Mutating a minibinder against an Actinomycetes MarR family transcriptional regulator

The target is a MarR family transcriptional regulator from Actinomycetes.

Target sequence: MIKEYSDEEVAAQPIGAWSGEAYRLVVGALREALAVESLTQPHWWTLNHVAGKPGEWTREALVRRLARYDDLGIDFDAVFDDLVARGWMLERDGLTLTEAGEAGRLRARDRNARVHARTHEGVDRGDFVTTINILRRMVANLGGDGNLPD

Starting binder: SEAVRKKIIKAIEKMIRKTEEVLEKRPLSEEEKEQLREFIKLLKEAKKKVEAKDFEGAAKKLREALEVIGFGAAYEVIMPYRAIILRIIKLLS

The predicted pose of the binder on its target:
Amino acid sequence: MIKEYSDEEVAAQPIGAWSGEAYRLVVGALREALAVESLTQPHWWTLNHVAGKPGEWTREALVRRLARYDDLGIDFDAVFDDLVARGWMLERDGLTLTEAGEAGRLRARDRNARVHARTHEGVDRGDFVTTINILRRMVANLGGDGNLPD
Amino acid sequence: SEAVRKKIIKAIEKMIRKTEEVLEKRPLSEEEKEQLREFIKLLKEAKKKVEAKDFEGAAKKLREALEVIGFGAAYEVIMPYRAIILRIIKLLS
Repeated sequence: MIKEYSDEEVAAQPIGAWSGEAYRLVVGALREALAVESLTQPHWWTLNHVAGKPGEWTREALVRRLARYDDLGIDFDAVFDDLVARGWMLERDGLTLTEAGEAGRLRARDRNARVHARTHEGVDRGDFVTTINILRRMVANLGGDGNLPD
Repeated sequence: SEAVRKKIIKAIEKMIRKTEEVLEKRPLSEEEKEQLREFIKLLKEAKKKVEAKDFEGAAKKLREALEVIGFGAAYEVIMPYRAIILRIIKLLS
């Protein structure tokens, strides 16, 4: 239960403070959920992309694709090597997940789904859509890319 | 062999360089910075021992580097290197 405020009080709040705090807490919760099986967000992105287009990604192509999400300068070759070493991914004519890798991806998906459910508790779907579109507009206003990722 | 030793040195150098780039260029808490500094320090010590052909000492430093368990951004930078470090340790033994 959070305290209620007037529209005037809320409208006066700085967007940078709230967006920063929300980012820190949401990303932190996702990182904790992934860490249960020693995964990172780059592992999660890799697993999903490879599962979505099995055999269609080269390392180079996938690195270029994932670099879009990367704000740390992650060594994606190390991520891919880790997934191969744990027996979750194979590299032949392209990247594919093993049965163990798909099972691990689904466990991570379930953990992330619980974080998502916690994050959205008490959040109306229409309000969430409005919020995302407002953020997209602010991003575009400041020279960023306001389009949804593919 | 000398070829294997050179490959090990290059792999360690890459890990150091990539981690130093994160440390220098990204907004990190002081605690995250300390974890990355400790990781880099152990990797540099391991590299020196490989160069000196002290392979047991190098493996010990790399095992210590595996014990640097980061959190937040530091975790995401360090964790992907676990498999490479374990492989290097195996090659040194």

All structures here are modelled, so read every effect on binding as a prediction rather than a measurement.

Trial 1. Y75R replaces a tyrosine in binder helix 4 that rests against target A35, L39 and T40 and hydrogen bonds to the L39 backbone. The predicted call is better, and this becomes the best design so far. R75 keeps the backbone bond and the A35 contact while giving up the other packing, and binder P80 now reaches target H43. A long, flexible cation may suit this acidic target better than a rigid ring, though no salt bridge appears to confirm that.

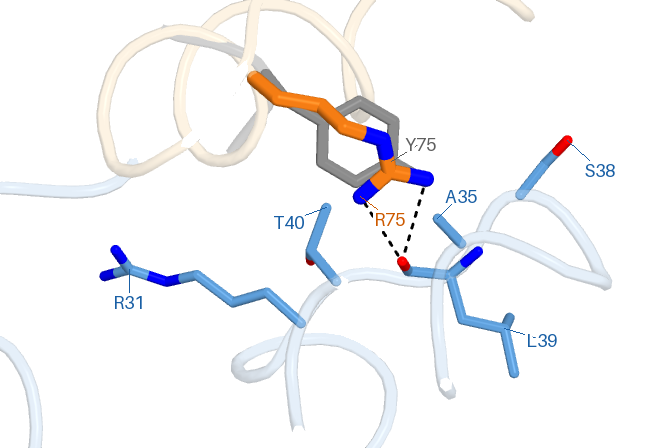
Y75R near target A35, L39 and T40, with the old side chain gray, the new one orange and target residues blue. Each close-up shows one of several predicted models, with close polar atoms joined by dashes; the text counts only contacts that most of the models share.

Trial 2. Y81R changes another helix 4 tyrosine, which hydrogen bonds to target D75 and lies against D75 and A78. After this mutation, the binder is expected to show a large loss in affinity relative to the best design so far. The model cannot place it reliably, so there are no new contacts to read. Arginine beside aspartate looks attractive, but the site probably needs the tyrosine's flat packing surface along with its hydroxyl.

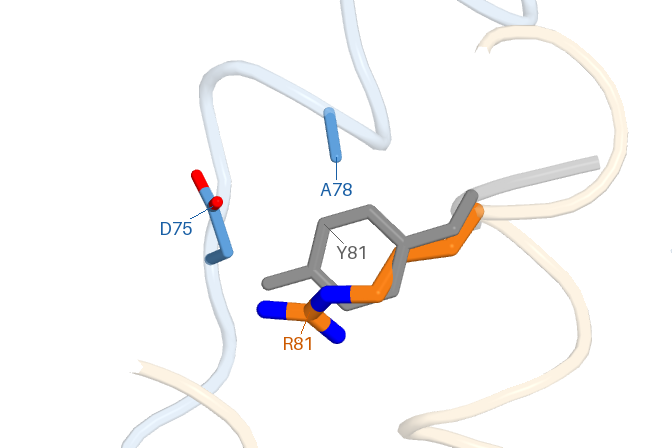
Y81R laid onto the earlier design's pose, beside target D75 and A78.

Trial 3. K14R/E76D/A83L alters binder helices 1 and 4. K14 only grazes target D75 and D77, and A83 sits against target D82. E76 forms a salt bridge with target R31, hydrogen bonds to the Q41 backbone and also contacts T40 and L72. The model's output is impaired binding. R14 gains a salt bridge to target D75, and L83 extends to A85 and R86. D76 holds the R31 bridge and picks up P42 but loses Q41 and L72, while binder R26 slips off target D71. The shorter acid's lost reach may outweigh the gains, although no mutation is tested alone.

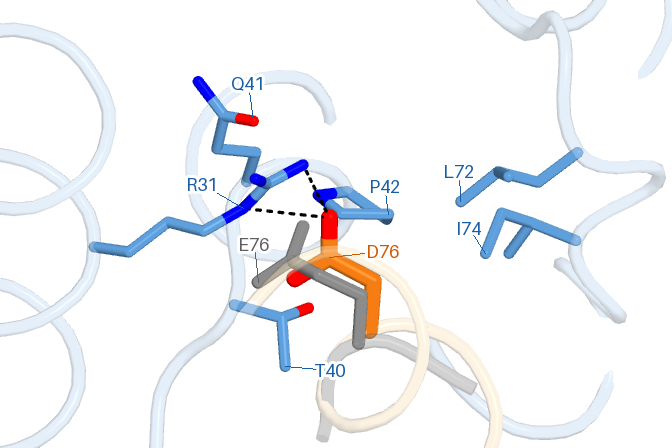
E76D among target R31, T40, Q41, P42 and L72.

Trial 4. R26Y/R75Y/A83F puts in three aromatics. Binder R26, in a loop, touches target D71 and L72 and bonds to the L72 backbone; R75 engages target A35 and L39, and A83 meets D82. From the model, it would seem that these mutations leave affinity lower. Y26 adds target G73 but drops the hydrogen bond, Y75 recovers its original contacts, and F83 trades target D82 for D81 and A85. Binder E76 also loses target L72, and P80 loses H43. Undoing trial 1 probably accounts for some of the decline.

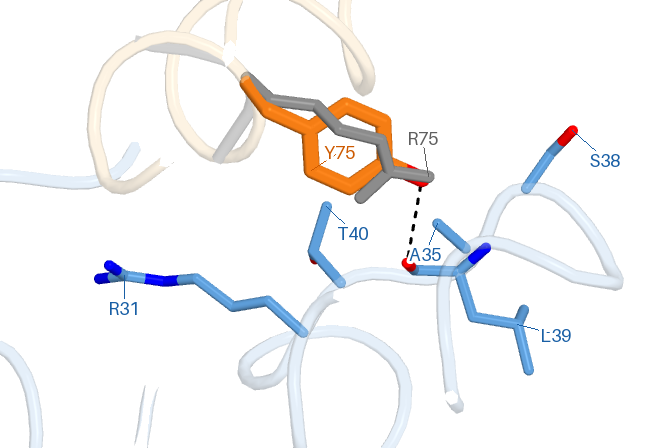
R75Y beside target A35, L39 and T40.

Trial 5. R75L/P80I changes the binder arginine at target A35 and L39, and the proline nestled against target H43, A78 and V79. The predicted call is much worse. No dependable binding arrangement emerges. Leucine has neither the arginine's charge nor its hydrogen bonding side chain, and branched isoleucine may crowd the space the proline fills. Either could be responsible.

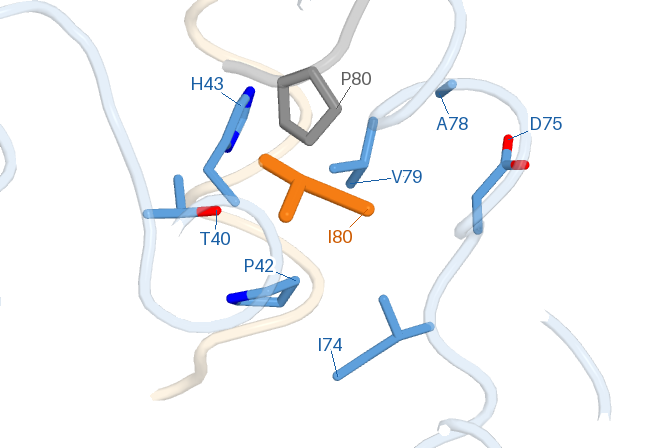
P80I with target H43, A78, V79 and their neighbours.

Trial 6. K14N/R75M/E76M replaces the binder's marginal K14, the R75 that bonds to target L39, and the E76 that links target R31 and Q41. After these mutations, the binder is predicted to lose a great deal of affinity. Its position on the target becomes uncertain. Methionine offers length but no charge, so the R31 salt bridge cannot survive. That is a plausible cause, though the other mutations may contribute.

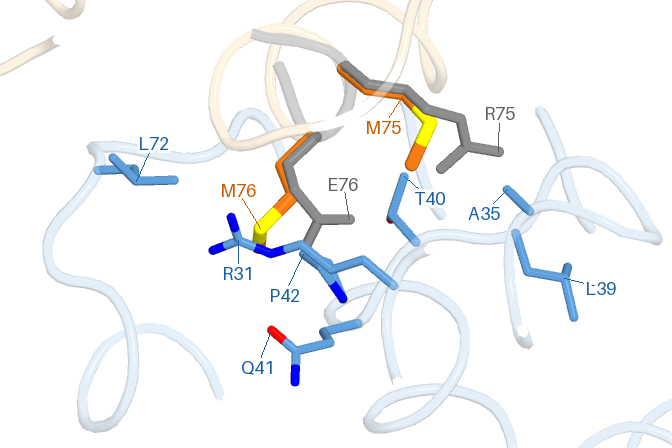
E76M and R75M near target R31, A35, L39 and Q41.

Trial 7. K18L/P80K changes a binder helix 1 lysine that brushes target D75, plus the proline at target H43, A78 and V79. The model gives severely impaired binding. It finds no convincing complex. A long, charged side chain is probably a poor fit against alanine and valine, and K18L also takes a positive charge away from an acidic stretch of the target.

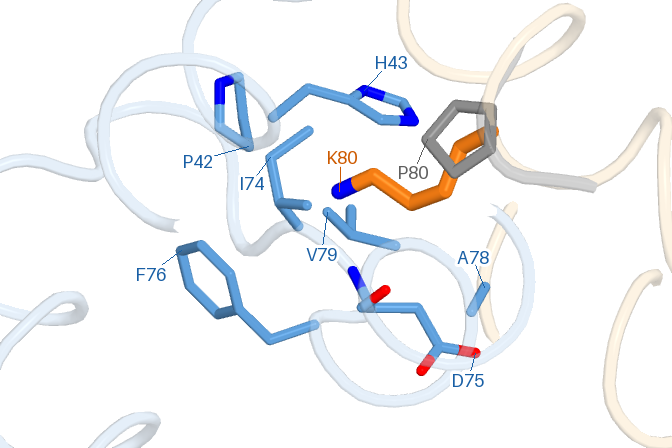
P80K laid onto the earlier design's pose, near target H43, A78 and V79.

Trial 8. V22E/M79Q involves binder V22, at the fringe of target L72 and G73, and binder M79, which lies across target S38 and T40. It would seem that the pair leaves predicted affinity far lower. The binder has no well-defined placement. Both mutations make a nonpolar side chain polar, and the new glutamate could be repelled by target D71 and D75, but their effects cannot be separated.

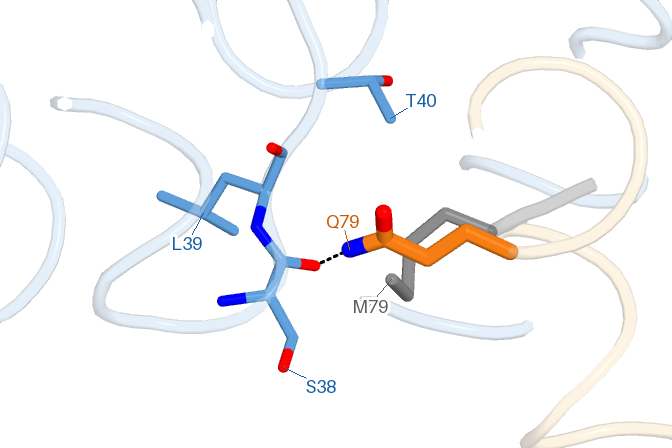
M79Q next to target S38, L39 and T40.

Trial 9. R26K/G72S/R75G changes binder R26 at target D71 and L72, the loop glycine that skims target R31, and R75 at target A35 and L39. The computed call is much worse. The docking is too uncertain to interpret. Glycine at 75 removes the whole side chain and tends to destabilize a helix, making it a reasonable suspect, though not a proven one.

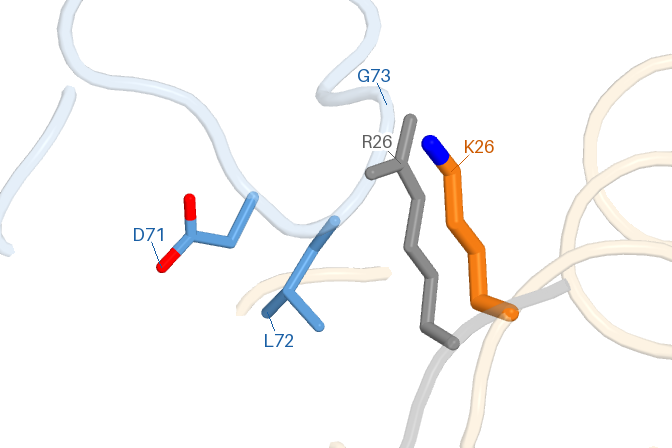
R26K beside target D71, L72 and G73.

Trial 10. R26A/F71Q/G72P is confined to binder loops. R26 contacts target D71 and L72, F71 has no consistent target partner, and G72 lightly touches target R31. After these mutations, the binder shows a predicted gain in affinity and becomes the best design so far. A26 keeps only L72, Q71 stays off the target, and P72 grazes target E32. More tellingly, binder R75 exchanges its L39 backbone bond for a salt bridge with target E32. Binder K18 settles against target D75, while A73 leaves target L72. Proline may stiffen the loop before helix 4 and help position R75, but the credit belongs to the set.

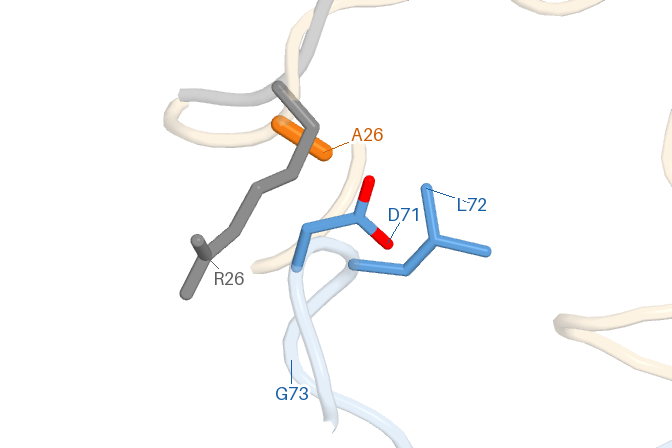
R26A beside target D71, L72 and G73.

Trial 11. K18N/R75V/P80W replaces binder K18 at target D75, R75 at target E32 and A35, and P80 at target H43, A78 and V79. The model's output is greatly impaired binding. No trustworthy interface forms. Valine cannot make the E32 salt bridge, asparagine removes a charge beside D75, and tryptophan is probably too large for the proline's place.

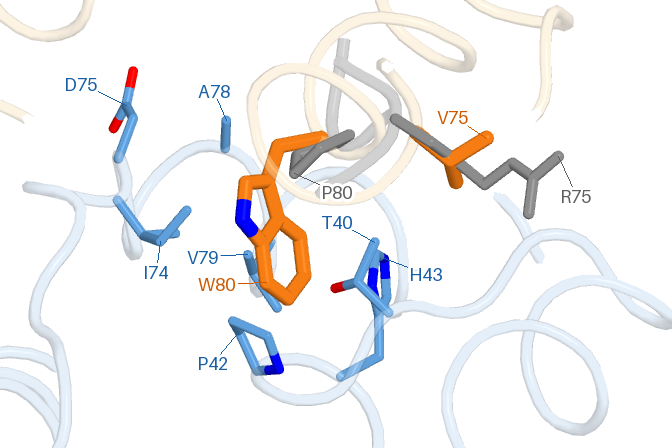
P80W and R75V laid onto the earlier design's pose, with target T40, H43, A78 and V79.

Trial 12. M79H changes only the binder methionine covering target S38 and T40. It would seem that this leaves modelled affinity lower. H79 keeps both contacts and even adds a hydrogen bond to the S38 backbone, so the contacts alone do not explain the loss. Perhaps flexible, nonpolar methionine fits more closely and costs less to remove from water, which would also agree with trial 8.

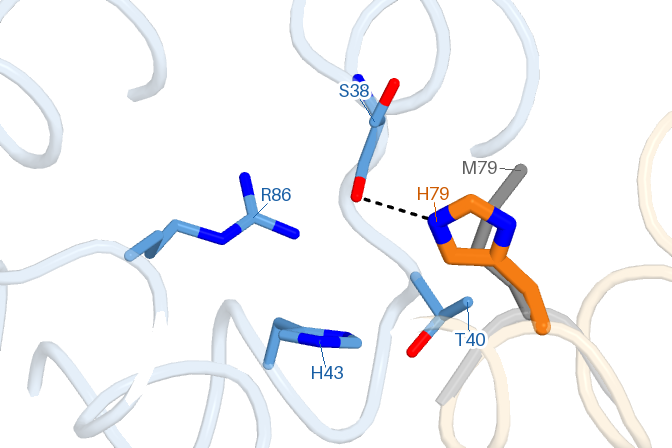
M79H with target S38, T40, H43 and R86.

Trial 13. R75A/P80N replaces the binder arginine paired with target E32 and the proline against target H43, A78 and V79. The predicted call is much worse. The model cannot settle on a bound arrangement. Alanine gives up the salt bridge, while asparagine brings a polar amide to a largely nonpolar spot, and both could be costly.

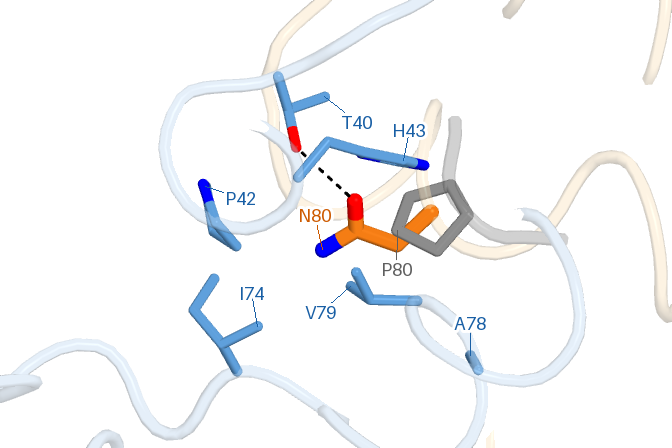
P80N near target H43, A78 and V79.

Trial 14. I78L/P80A changes binder I78, which makes no lasting target contact, and P80, at target H43, A78 and V79. After these mutations, the binder is expected to gain affinity, and it takes over as the best design so far. L78 remains off the interface, and A80 holds target A78 and V79 without H43. With no contact gained, the benefit may lie in helix 4 itself: alanine and leucine favor helices more than proline and isoleucine do. Alanine is also small, unlike the other replacements tried at 80. Neither mutation is isolated, however.

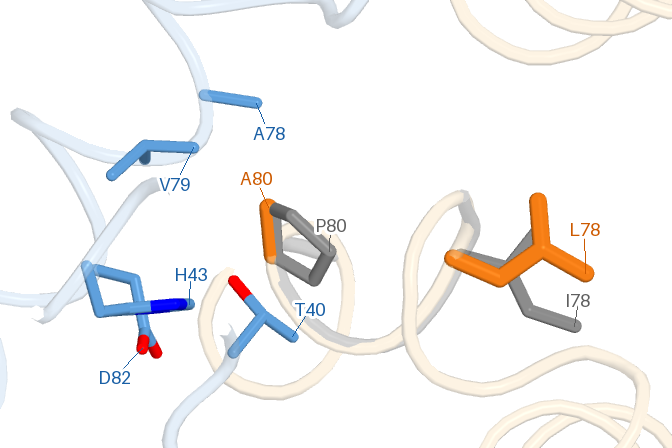
P80A and I78L with target H43, A78, V79 and D82.

Trial 15. R75M alone replaces the binder arginine that bridges to target E32 and rests on A35. The model returns strongly impaired binding. M75 makes only glancing contact with target A35 and T40, and binder A83 loses target D82. Since methionine retains much of arginine's length, the charged, hydrogen bonding tip is probably what matters. This could also help explain the losses in earlier trials that removed R75.

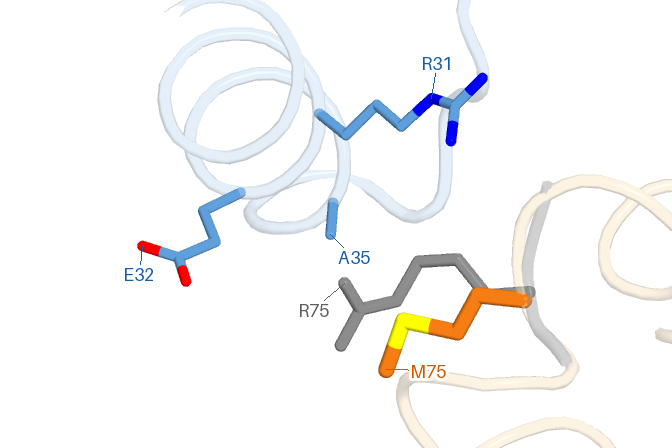
R75M near target R31, E32 and A35.

Trial 16. E32Q changes the binder's own E32, in helix 2, which has no regular contact with the target. It would seem that this leaves predicted affinity about where it was, and the mutation is not kept. Q32 likewise stays clear of the target, so removing this charge probably matters little.

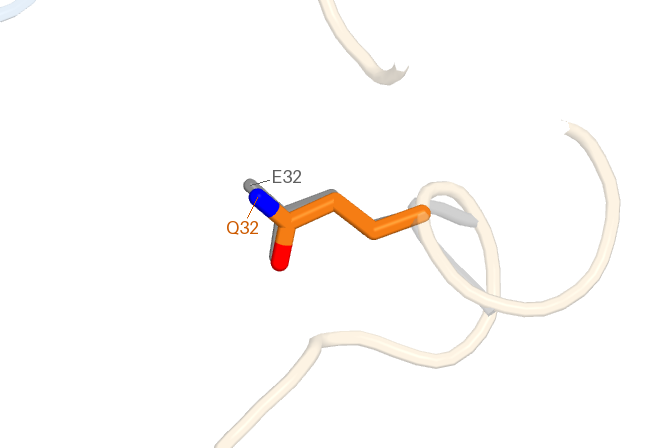
Binder E32Q, with no target residue close enough to be drawn.

The overall best is the trial 14 design, carrying R26A/F71Q/G72P/Y75R/I78L/P80A. It is predicted to bind far better than the start, with a confidently modelled interface.

Final binder: SEAVRKKIIKAIEKMIRKTEEVLEKAPLSEEEKEQLREFIKLLKEAKKKVEAKDFEGAAKKLREALEVIGQPAAREVLMAYRAIILRIIKLLS

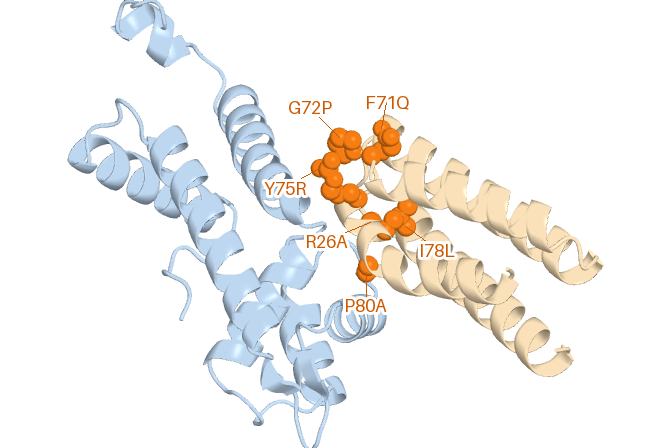
The whole final complex, with the target pale blue, the binder pale orange and the side chains that differ from the start as orange spheres.

The predictions favor an interface carried by binder helix 4. Position 75 does best as arginine, paired with target E32 and lying on A35. Position 76 appears to need glutamate, long enough to reach both target R31 and the Q41 backbone. Methionine at 79 covers target S38 and T40, and tyrosine at 81 supplies packing on target A78 and a hydrogen bond to D75. Small side chains seem to suit 80, against target A78 and V79, and 83, against D82. At the edge, binder K18 meets target D75 and alanine at 26 is enough for L72, while Q71, P72 and L78 may help through the binder's shape.

The clearest things to avoid, on single-mutation evidence, are methionine or tyrosine at 75, histidine at 79 and arginine at 81. The predictions also disfavor shortening or neutralizing E76, bulky or polar residues at 80, and enlarging 83, though those were only tried in combination. An extra hydrogen bond or salt bridge does not by itself guarantee a predicted gain on this target.